Student: What is the target, and where does the binder sit?

Tutor: It is 4a-hydroxytetrahydrobiopterin dehydratase from Flavobacteriales. The binder, an antibody Fv, sits on a largely helical surface rich in charged residues. Every structure and binding verdict here comes from computation, not experiment.

Student: The target sequence is: MNTHGLNKSLKNLKYNWKIIDNKIQIKVEFKDFVTAFEFMQEISKECIRINHHPNWTNSYNKLKISLFTHDLQKITDLDFKLAKIIDHKLSEYKI

The starting design is: VH: QVQLVQSGPEVKKPGASVKVSCKASGYTFTDFDISWVRQAPGQGLEWLGWINPKSGNTNYAQKFQGRVTMTTDTSTSTASMELRSLRSDDTAVYYCARILRRYYDEDGYYSRGALYPWGQGTLVTVSS VL: DIQMTQSPVSLSASVGDRVTITCRASQSIDVNLNWYQQKPGRAPKLLIYYAFLRKTGGPSRFSGRGSETEFSLTISSLQPEDFATYYCQQDESYPFTFGQGTKLEIK

Modelled complex:
Amino acid sequence: MNTHGLNKSLKNLKYNWKIIDNKIQIKVEFKDFVTAFEFMQEISKECIRINHHPNWTNSYNKLKISLFTHDLQKITDLDFKLAKIIDHKLSEYKI
Amino acid sequence: QVQLVQSGPEVKKPGASVKVSCKASGYTFTDFDISWVRQAPGQGLEWLGWINPKSGNTNYAQKFQGRVTMTTDTSTSTASMELRSLRSDDTAVYYCARILRRYYDEDGYYSRGALYPWGQGTLVTVSS
Amino acid sequence: DIQMTQSPVSLSASVGDRVTITCRASQSIDVNLNWYQQKPGRAPKLLIYYAFLRKTGGPSRFSGRGSETEFSLTISSLQPEDFATYYCQQDESYPFTFGQGTKLEIK
Repeated sequence: MNTHGLNKSLKNLKYNWKIIDNKIQIKVEFKDFVTAFEFMQEISKECIRINHHPNWTNSYNKLKISLFTHDLQKITDLDFKLAKIIDHKLSEYKI
Repeated sequence: QVQLVQSGPEVKKPGASVKVSCKASGYTFTDFDISWVRQAPGQGLEWLGWINPKSGNTNYAQKFQGRVTMTTDTSTSTASMELRSLRSDDTAVYYCARILRRYYDEDGYYSRGALYPWGQGTLVTVSS
Repeated sequence: DIQMTQSPVSLSASVGDRVTITCRASQSIDVNLNWYQQKPGRAPKLLIYYAFLRKTGGPSRFSGRGSETEFSLTISSLQPEDFATYYCQQDESYPFTFGQGTKLEIK
């Protein structure tokens, strides 16, 4: 999928997703650590269900999520599927 | 906590109008659209439309176009729905509910998503 | 308008049972399908959105599946508080429409 196809897939997402180093990335800031961790727990349930997992970093109330398919060394449809899940789940939170 | 609290029950005669209010608390009122849904006794749920509290823009279900007006007052965080030319089949519980998502794109603005939370409901009875 | 058809209209089941309620859309709605629970005299309560996302804090025994035109809500082990009416709702296009409801009663 070229850069145009990748940007087209991102346009249907509500939050500020970016393509950085050929990975789909979002940075979010929650009100506190408890809320950020709750969000991660909720997303982890979906990761298990679809058998696809993010590379993510949490510092206190901040969460960076990077999506990439390591086995294929590129962004795949599973990365976009997980991005849509994350994007919709964020609607429950004030960020 | 996010909460929607509605005005009390109303009894009206056919031909009259009714205005139901819905006061929001626990979130930034202008960040989410408000939807109105009704339920006639023993029946299912019927969507009437939504209003954007920031812009005042509305989208009414075609069935109610011309009879319904939705408004908001951002100073009191209150949404209101007025239904005119009431008929006996307008007897229902009327709910306000918050729509979880907004979209802005090159095709315009639209609001769609799950409804959460719901107000407690307002019974409007129309009888002669 | 997109017509939403639920099946069954009513259902009797026992505590501990596994039940599945289905919802069919008259045209594709992708995964833009929500499930609500309503108890008598109360407002509907969101259970599932985006076809399969459980509302945060909701019971894990509820799960949603489906896409396009065929959807289901499954309760893995019924509890006494689950006896209620369940509605599906599409948010793909205006007007938003609801299924006619499924009443779940104690056997």

How do they meet?

Tutor: H: and L: mark the binder's heavy and light chains, numbered sequentially rather than by an antibody scheme; target residues have no prefix. H:R101 in CDR-H3 reaches K14, D87, H88 and S91. CDR-L2 and the adjoining framework residue L:Y49 lie across E46, R49 and the helix bearing H88, K89 and E92. Each candidate is compared with the template, the best design so far.

Student: How does L:V31E/L:R54Q stack up against the starting template?

Tutor: Ahead of it in predicted binding, so it becomes the template. L:R54 in CDR-L2 puts a positive charge near K45. Glutamine keeps the backbone hydrogen bond to K89 and plausibly relieves that repulsion. Position L:31 in CDR-L1 has no stable contact either way, though it may share the credit.

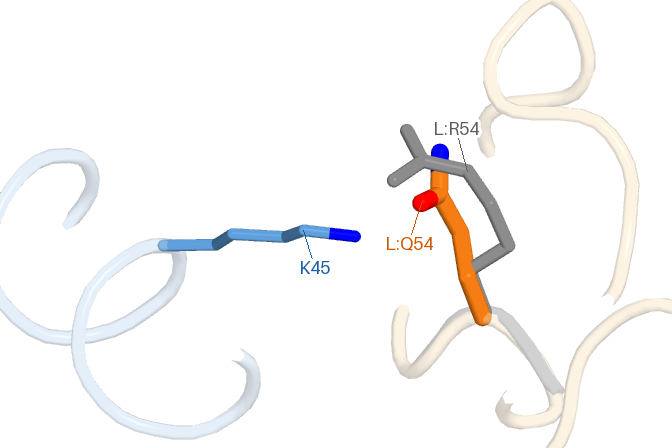
L:R54Q beside K45, with the old side chain gray, the new one orange and target residues blue. Here and below, any dashes link polar atoms that lie close in one sampled model; the text counts only contacts that most of the models share.

Student: Briefly, H:R101M/H:E106D/L:F52H and binding?

Tutor: No real predicted effect, so the template stays. Methionine still packs against K14, D87 and H88 but gives up arginine's hydrogen bonds and D87 salt bridge. H:D106 in CDR-H3 gains a salt bridge to K11, and L:H52 in CDR-L2 hydrogen-bonds to E46 and R49. Gains and losses may cancel.

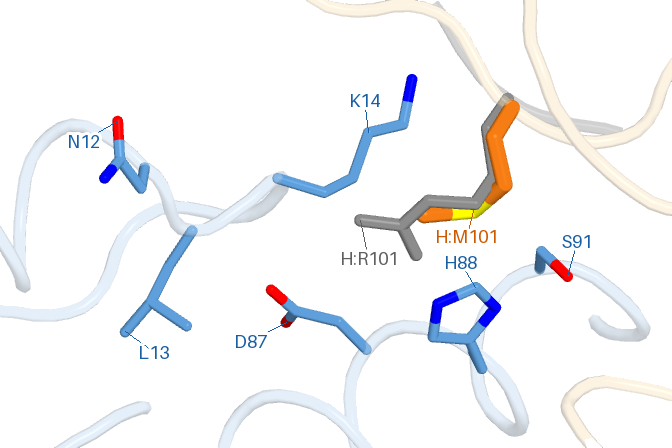
H:R101M among K14, D87, H88 and S91.

Student: Would H:L100S/L:Y50F bind better or worse than the template?

Tutor: Better, by prediction, and both substitutions carry forward. In CDR-L2, L:Y50 rests on H88, while phenylalanine, lacking the hydroxyl, also reaches K84. A plain ring may suit that lysine's hydrocarbon stem. Serine at H:100 in CDR-H3 keeps the backbone hydrogen bond to K14; neither substitution is tested alone.

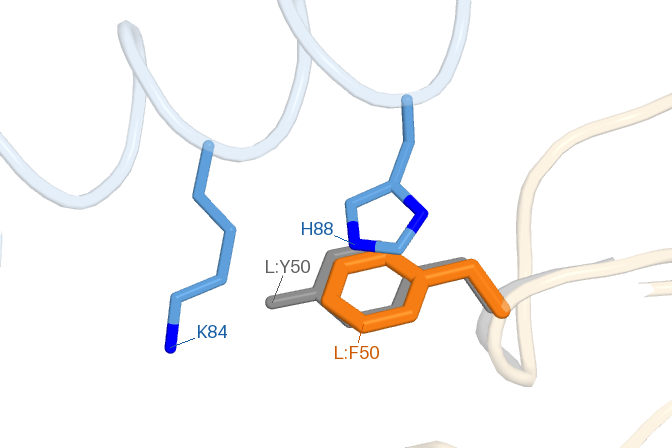
L:Y50F beside K84 and H88.

Student: What's the binding outcome of H:R101Y/L:F52Q/L:Q54W?

Tutor: A large predicted reduction, so it is dropped. H:Y101 still packs and hydrogen-bonds but has no charge to pair with D87. L:Q52 keeps R49 while losing E46 and I85, and L:W54 adds nothing to the backbone bond with K89. Lost packing or poorly accommodated bulk may outweigh new heavy-chain contacts with K8, N12 and K94.

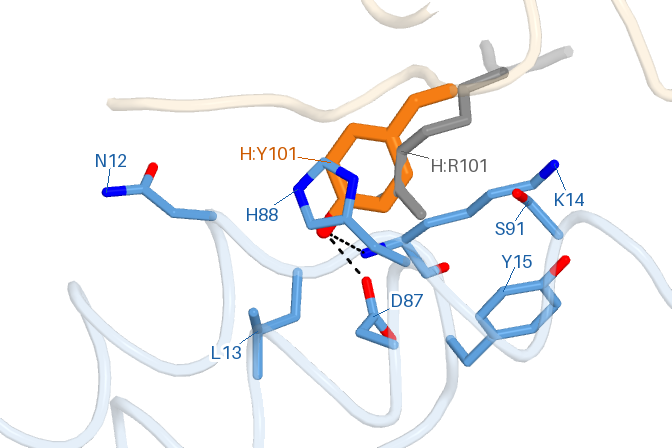
H:R101Y among K14, D87, H88 and S91.

Student: Does H:E106D/H:Y116W/L:F52H leave binding intact?

Tutor: Yes, predicted binding is essentially untouched, and the template stands. H:D106 pairs with K11. At the end of CDR-H3, H:W116 trades a hydrogen bond to the S91 backbone for packing on E92. L:H52 hydrogen-bonds to R49 but lets go of E46 and I85. It looks like an even exchange.

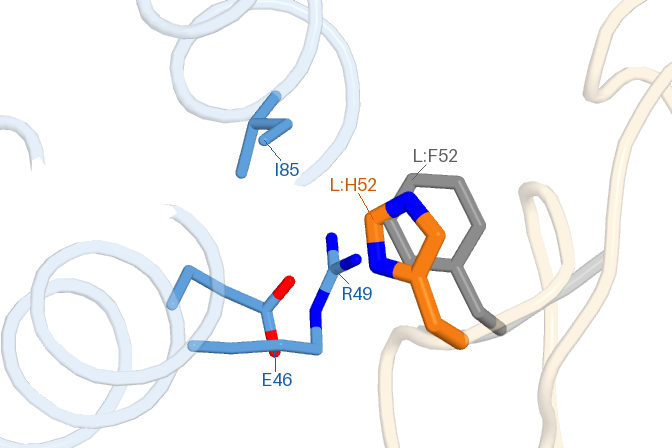
L:F52H near E46, R49 and I85.

Student: How does H:I99L/H:R101M/L:F52H compare with the template?

Tutor: It is predicted to come out ahead, and takes over. H:M101 keeps the packing without arginine's polar bonds, and L:H52 again bonds to R49. Nearby, L:F50 gains I85, L:L53 gains K89, and L:Q54 hydrogen-bonds to K45. Position H:99 has no lasting target contact before or after. Leucine might reshape CDR-H3, but the earlier tie with the other two substitutions involves H:E106D and a different template, so the cause is uncertain.

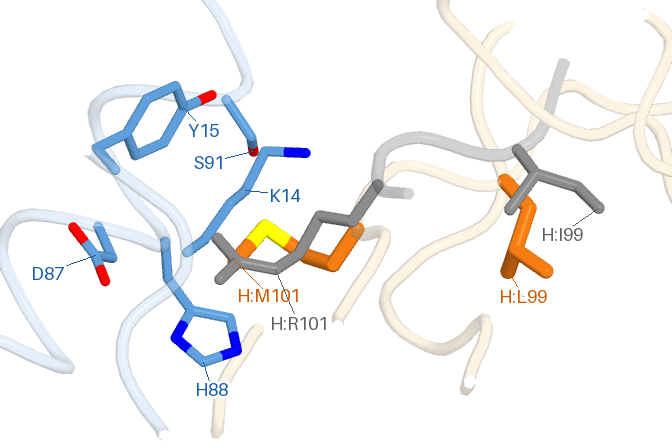
H:I99L/H:R101M with K14, D87, H88 and S91.

Student: In brief, what does H:R102W/L:L53A/L:T56V do to binding?

Tutor: It badly impairs modelled binding and is set aside. In CDR-L2, L:T56 hydrogen-bonds to K89, E92 and Y93; valine is similar in size but has no hydroxyl, and retains only the backbone bond to E92 plus some packing. Alanine forfeits L:L53's packing on E46, H88 and K89, and the L:K55 salt bridge to E92 goes too. These losses probably outweigh H:W102 in CDR-H3 settling against K14.

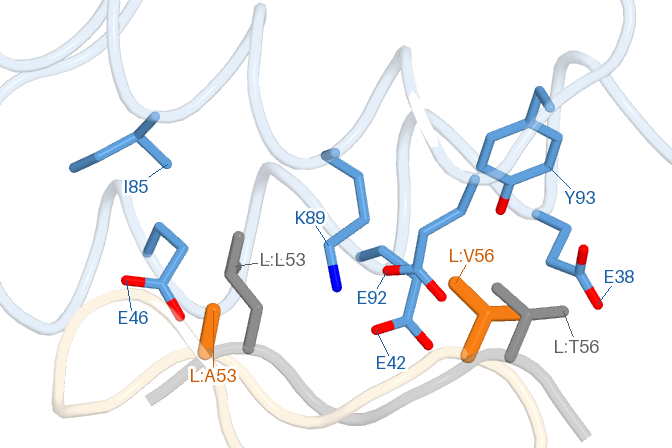
L:L53A/L:T56V with E42, E46, K89, E92 and Y93.

Student: Would H:Y104W/H:D105Y/L:H52F bind better or worse?

Tutor: Far worse, the prediction says, so nothing carries forward. L:F52 regains E46 and I85 but cannot hydrogen-bond to R49, while L:L53 loses H88 and K89, and L:Q54 loses K45. In CDR-H3, H:104 still only grazes K11, and H:Y105 now packs against N12. Earlier templates tolerate L:F52, so the contacts don't fully explain a drop this large.

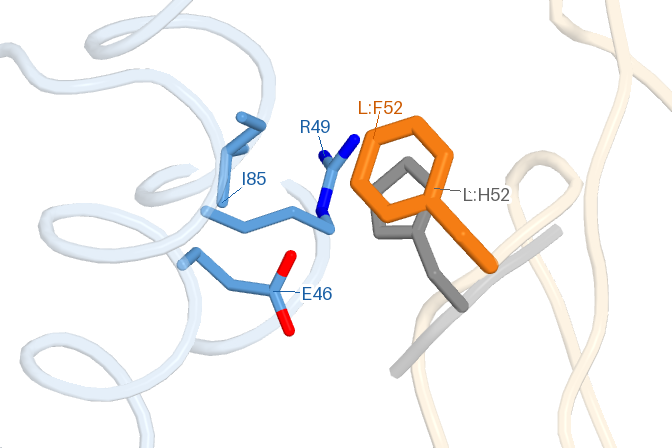
L:H52F near E46, R49 and I85.

Student: What's the outcome for binding with H:S100L/H:R102Q/L:F50Y?

Tutor: A computed reduction; the template holds. H:L100 and H:Q102 gain hydrogen bonds to K14, and L:Y50 covers K84, I85 and H88 as phenylalanine does, though H:Y116 loses its bond to S91. The contacts give no clear reason, but this candidate undoes H:L100S/L:Y50F, which fits that pair being useful.

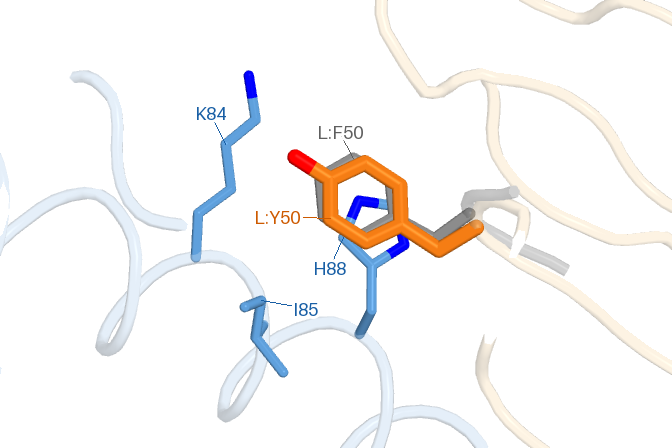
L:F50Y against K84, I85 and H88.

Student: Is binding left intact by H:E106N/L:Y49W?

Tutor: No, it is predicted to suffer greatly, and the candidate is discarded. L:Y49 lies against H88, K89 and E92 and hydrogen-bonds to E92. Tryptophan keeps that bond but loses K89, and L:L53, L:Q54 and H:Y116 also shed contacts. H:106 merely brushes K11 either way, so the larger ring disturbing its neighbours is the likelier cause.

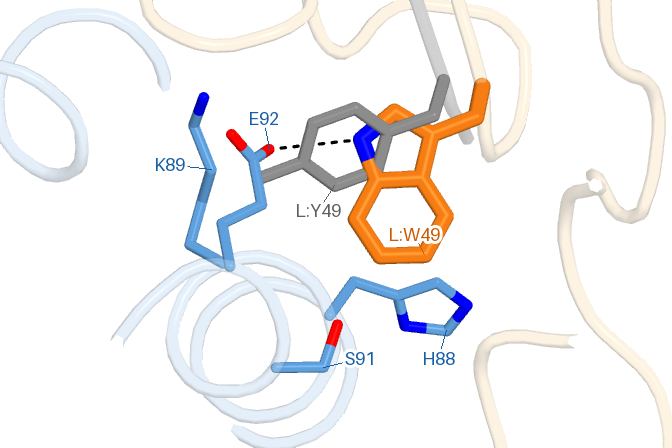
L:Y49W with H88, K89, S91 and E92.

Student: Where does H:Y116I/L:K55R stand against the template?

Tutor: Behind it on predicted binding, so neither is kept. H:Y116 packs against E92 and bonds to the backbone of S91 and E92, whereas isoleucine makes no lasting contact. L:K55 in CDR-L2 forms a salt bridge with E92 that arginine misses despite its matching charge. Both substitutions seem to loosen the hold on E92.

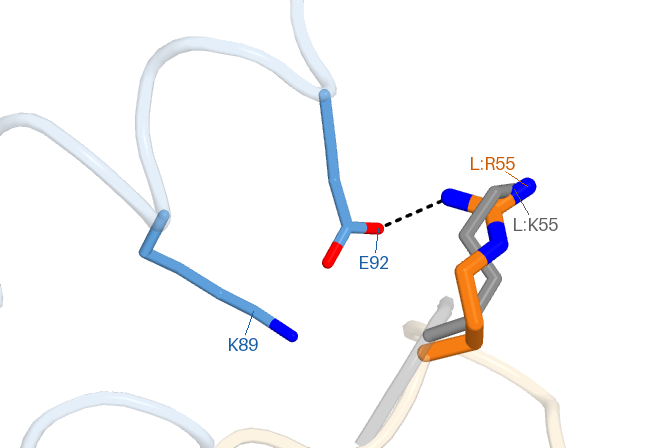
L:K55R near K89 and E92.

Student: Briefly, H:Y104K/H:E106D/H:Y116W and binding?

Tutor: It improves predicted binding and becomes the template. H:W116 lies against E92 without tyrosine's hydrogen bonds, H:104 and H:106 only skim K11 before and after, and L:Q54 loses its bond to K45. These contacts don't explain the gain. H:E106D/H:Y116W also appears in an earlier tie, but the different background prevents crediting H:Y104K alone.

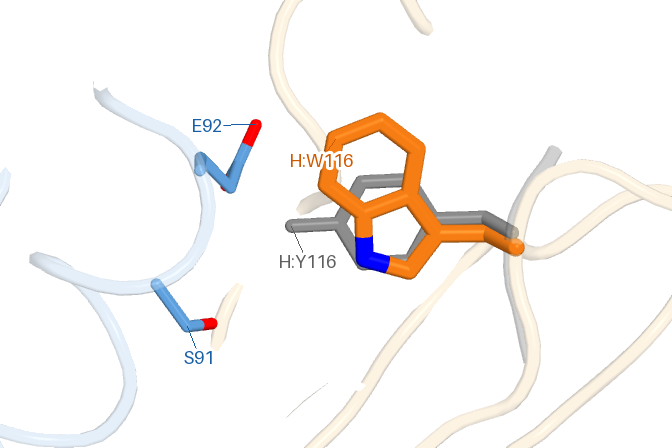
H:Y116W beside S91 and E92.

Student: Would H:R102P/L:L53V bind the target better or worse?

Tutor: Worse than the template, as modelled, so it is dropped. The shorter L:V53 keeps E46 but no longer reaches H88 or K89, echoing the loss with alanine. H:P102 replaces a backbone hydrogen bond to K14 with packing on K14 and Y15, while H:Y103 loses K14. Either shortened reach or a stiffened loop could be responsible.

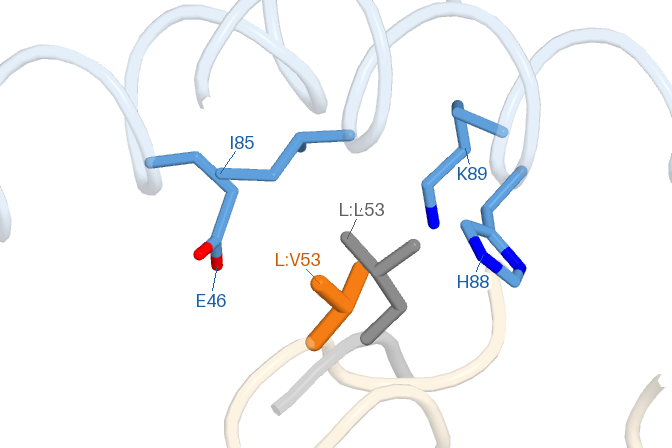
L:L53V among E46, I85, H88 and K89.

Student: What's the binding outcome of L:E31Q/L:N32R?

Tutor: An expected reduction, leaving the template unchanged. In this template L:E31 forms a salt bridge with R49, which neutral glutamine cannot. Its CDR-L1 neighbour L:32 hardly meets H88 as either residue. Both substitutions make the loop more positive, probably a poor match for R49 and K81.

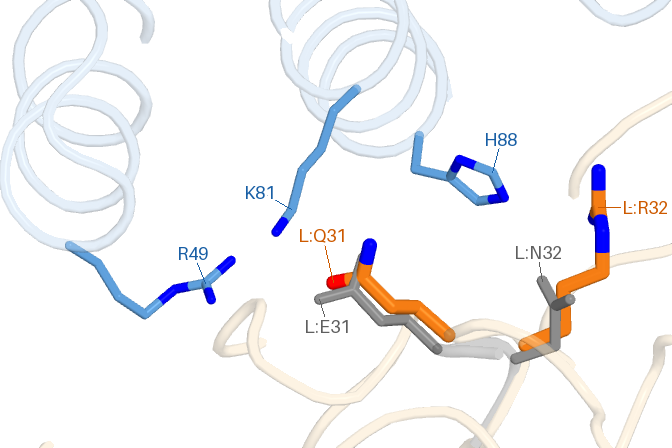
L:E31Q/L:N32R with R49, K81 and H88.

Student: Does H:S100K/L:Y49L/L:F50G leave binding intact?

Tutor: No, predicted binding falls sharply, and the template stays. The binder cannot be placed reliably, so there are no new contacts to read. Removing the aromatic rings that cover K84, I85, H88, K89 and E92 is a plausible cause, although H:K100 may contribute.

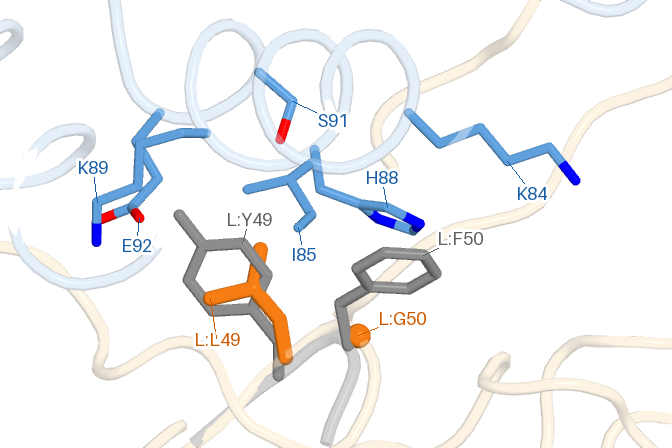
L:Y49L/L:F50G with K84, I85, H88, K89 and E92.

Student: Which design is best overall?

Tutor: The template carrying H:I99L/H:L100S/H:R101M/H:Y104K/H:E106D/H:Y116W and L:V31E/L:Y50F/L:F52H/L:R54Q. It is predicted to bind far better than the start, with a confidently modelled interface. Its sequence is: VH: QVQLVQSGPEVKKPGASVKVSCKASGYTFTDFDISWVRQAPGQGLEWLGWINPKSGNTNYAQKFQGRVTMTTDTSTSTASMELRSLRSDDTAVYYCARLSMRYKDDDGYYSRGALWPWGQGTLVTVSS VL: DIQMTQSPVSLSASVGDRVTITCRASQSIDENLNWYQQKPGRAPKLLIYFAHLQKTGGPSRFSGRGSETEFSLTISSLQPEDFATYYCQQDESYPFTFGQGTKLEIK

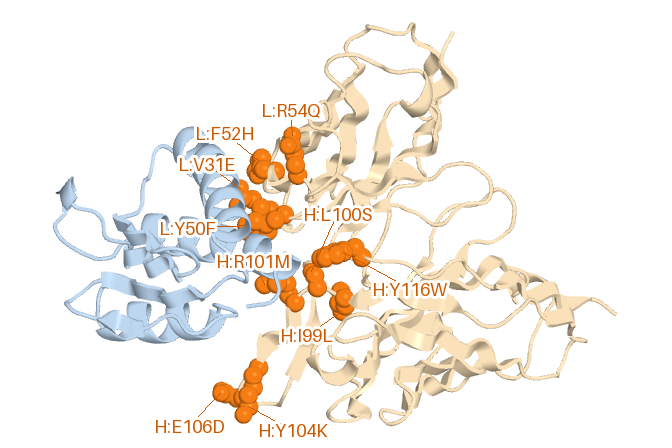
The final complex, with the target pale blue, the binder pale orange and side chains that differ from the start as orange spheres.

Student: So what does this target want from a binder?

Tutor: The predictions favor close coverage of the helix from K84 to E92, though grouped substitutions make each preference an inference. That means tyrosine at L:49, phenylalanine at L:50 and leucine's reach at L:53. Around E92, they favor lysine at L:55, the threonine hydroxyl at L:56 and an aromatic ring at H:116. At H:101, a flexible methionine or arginine fits against K14, D87 and H88. Near R49, they favor acidic L:E31 and hydrogen-bonding L:H52, with neutral L:Q54 beside K45.

They argue against extra positive charge facing K45 or R49, bulkier rings at L:49 or H:101, shortening L:L53, stripping the rings from L:49 and L:50, and disturbing the polar partners of E92.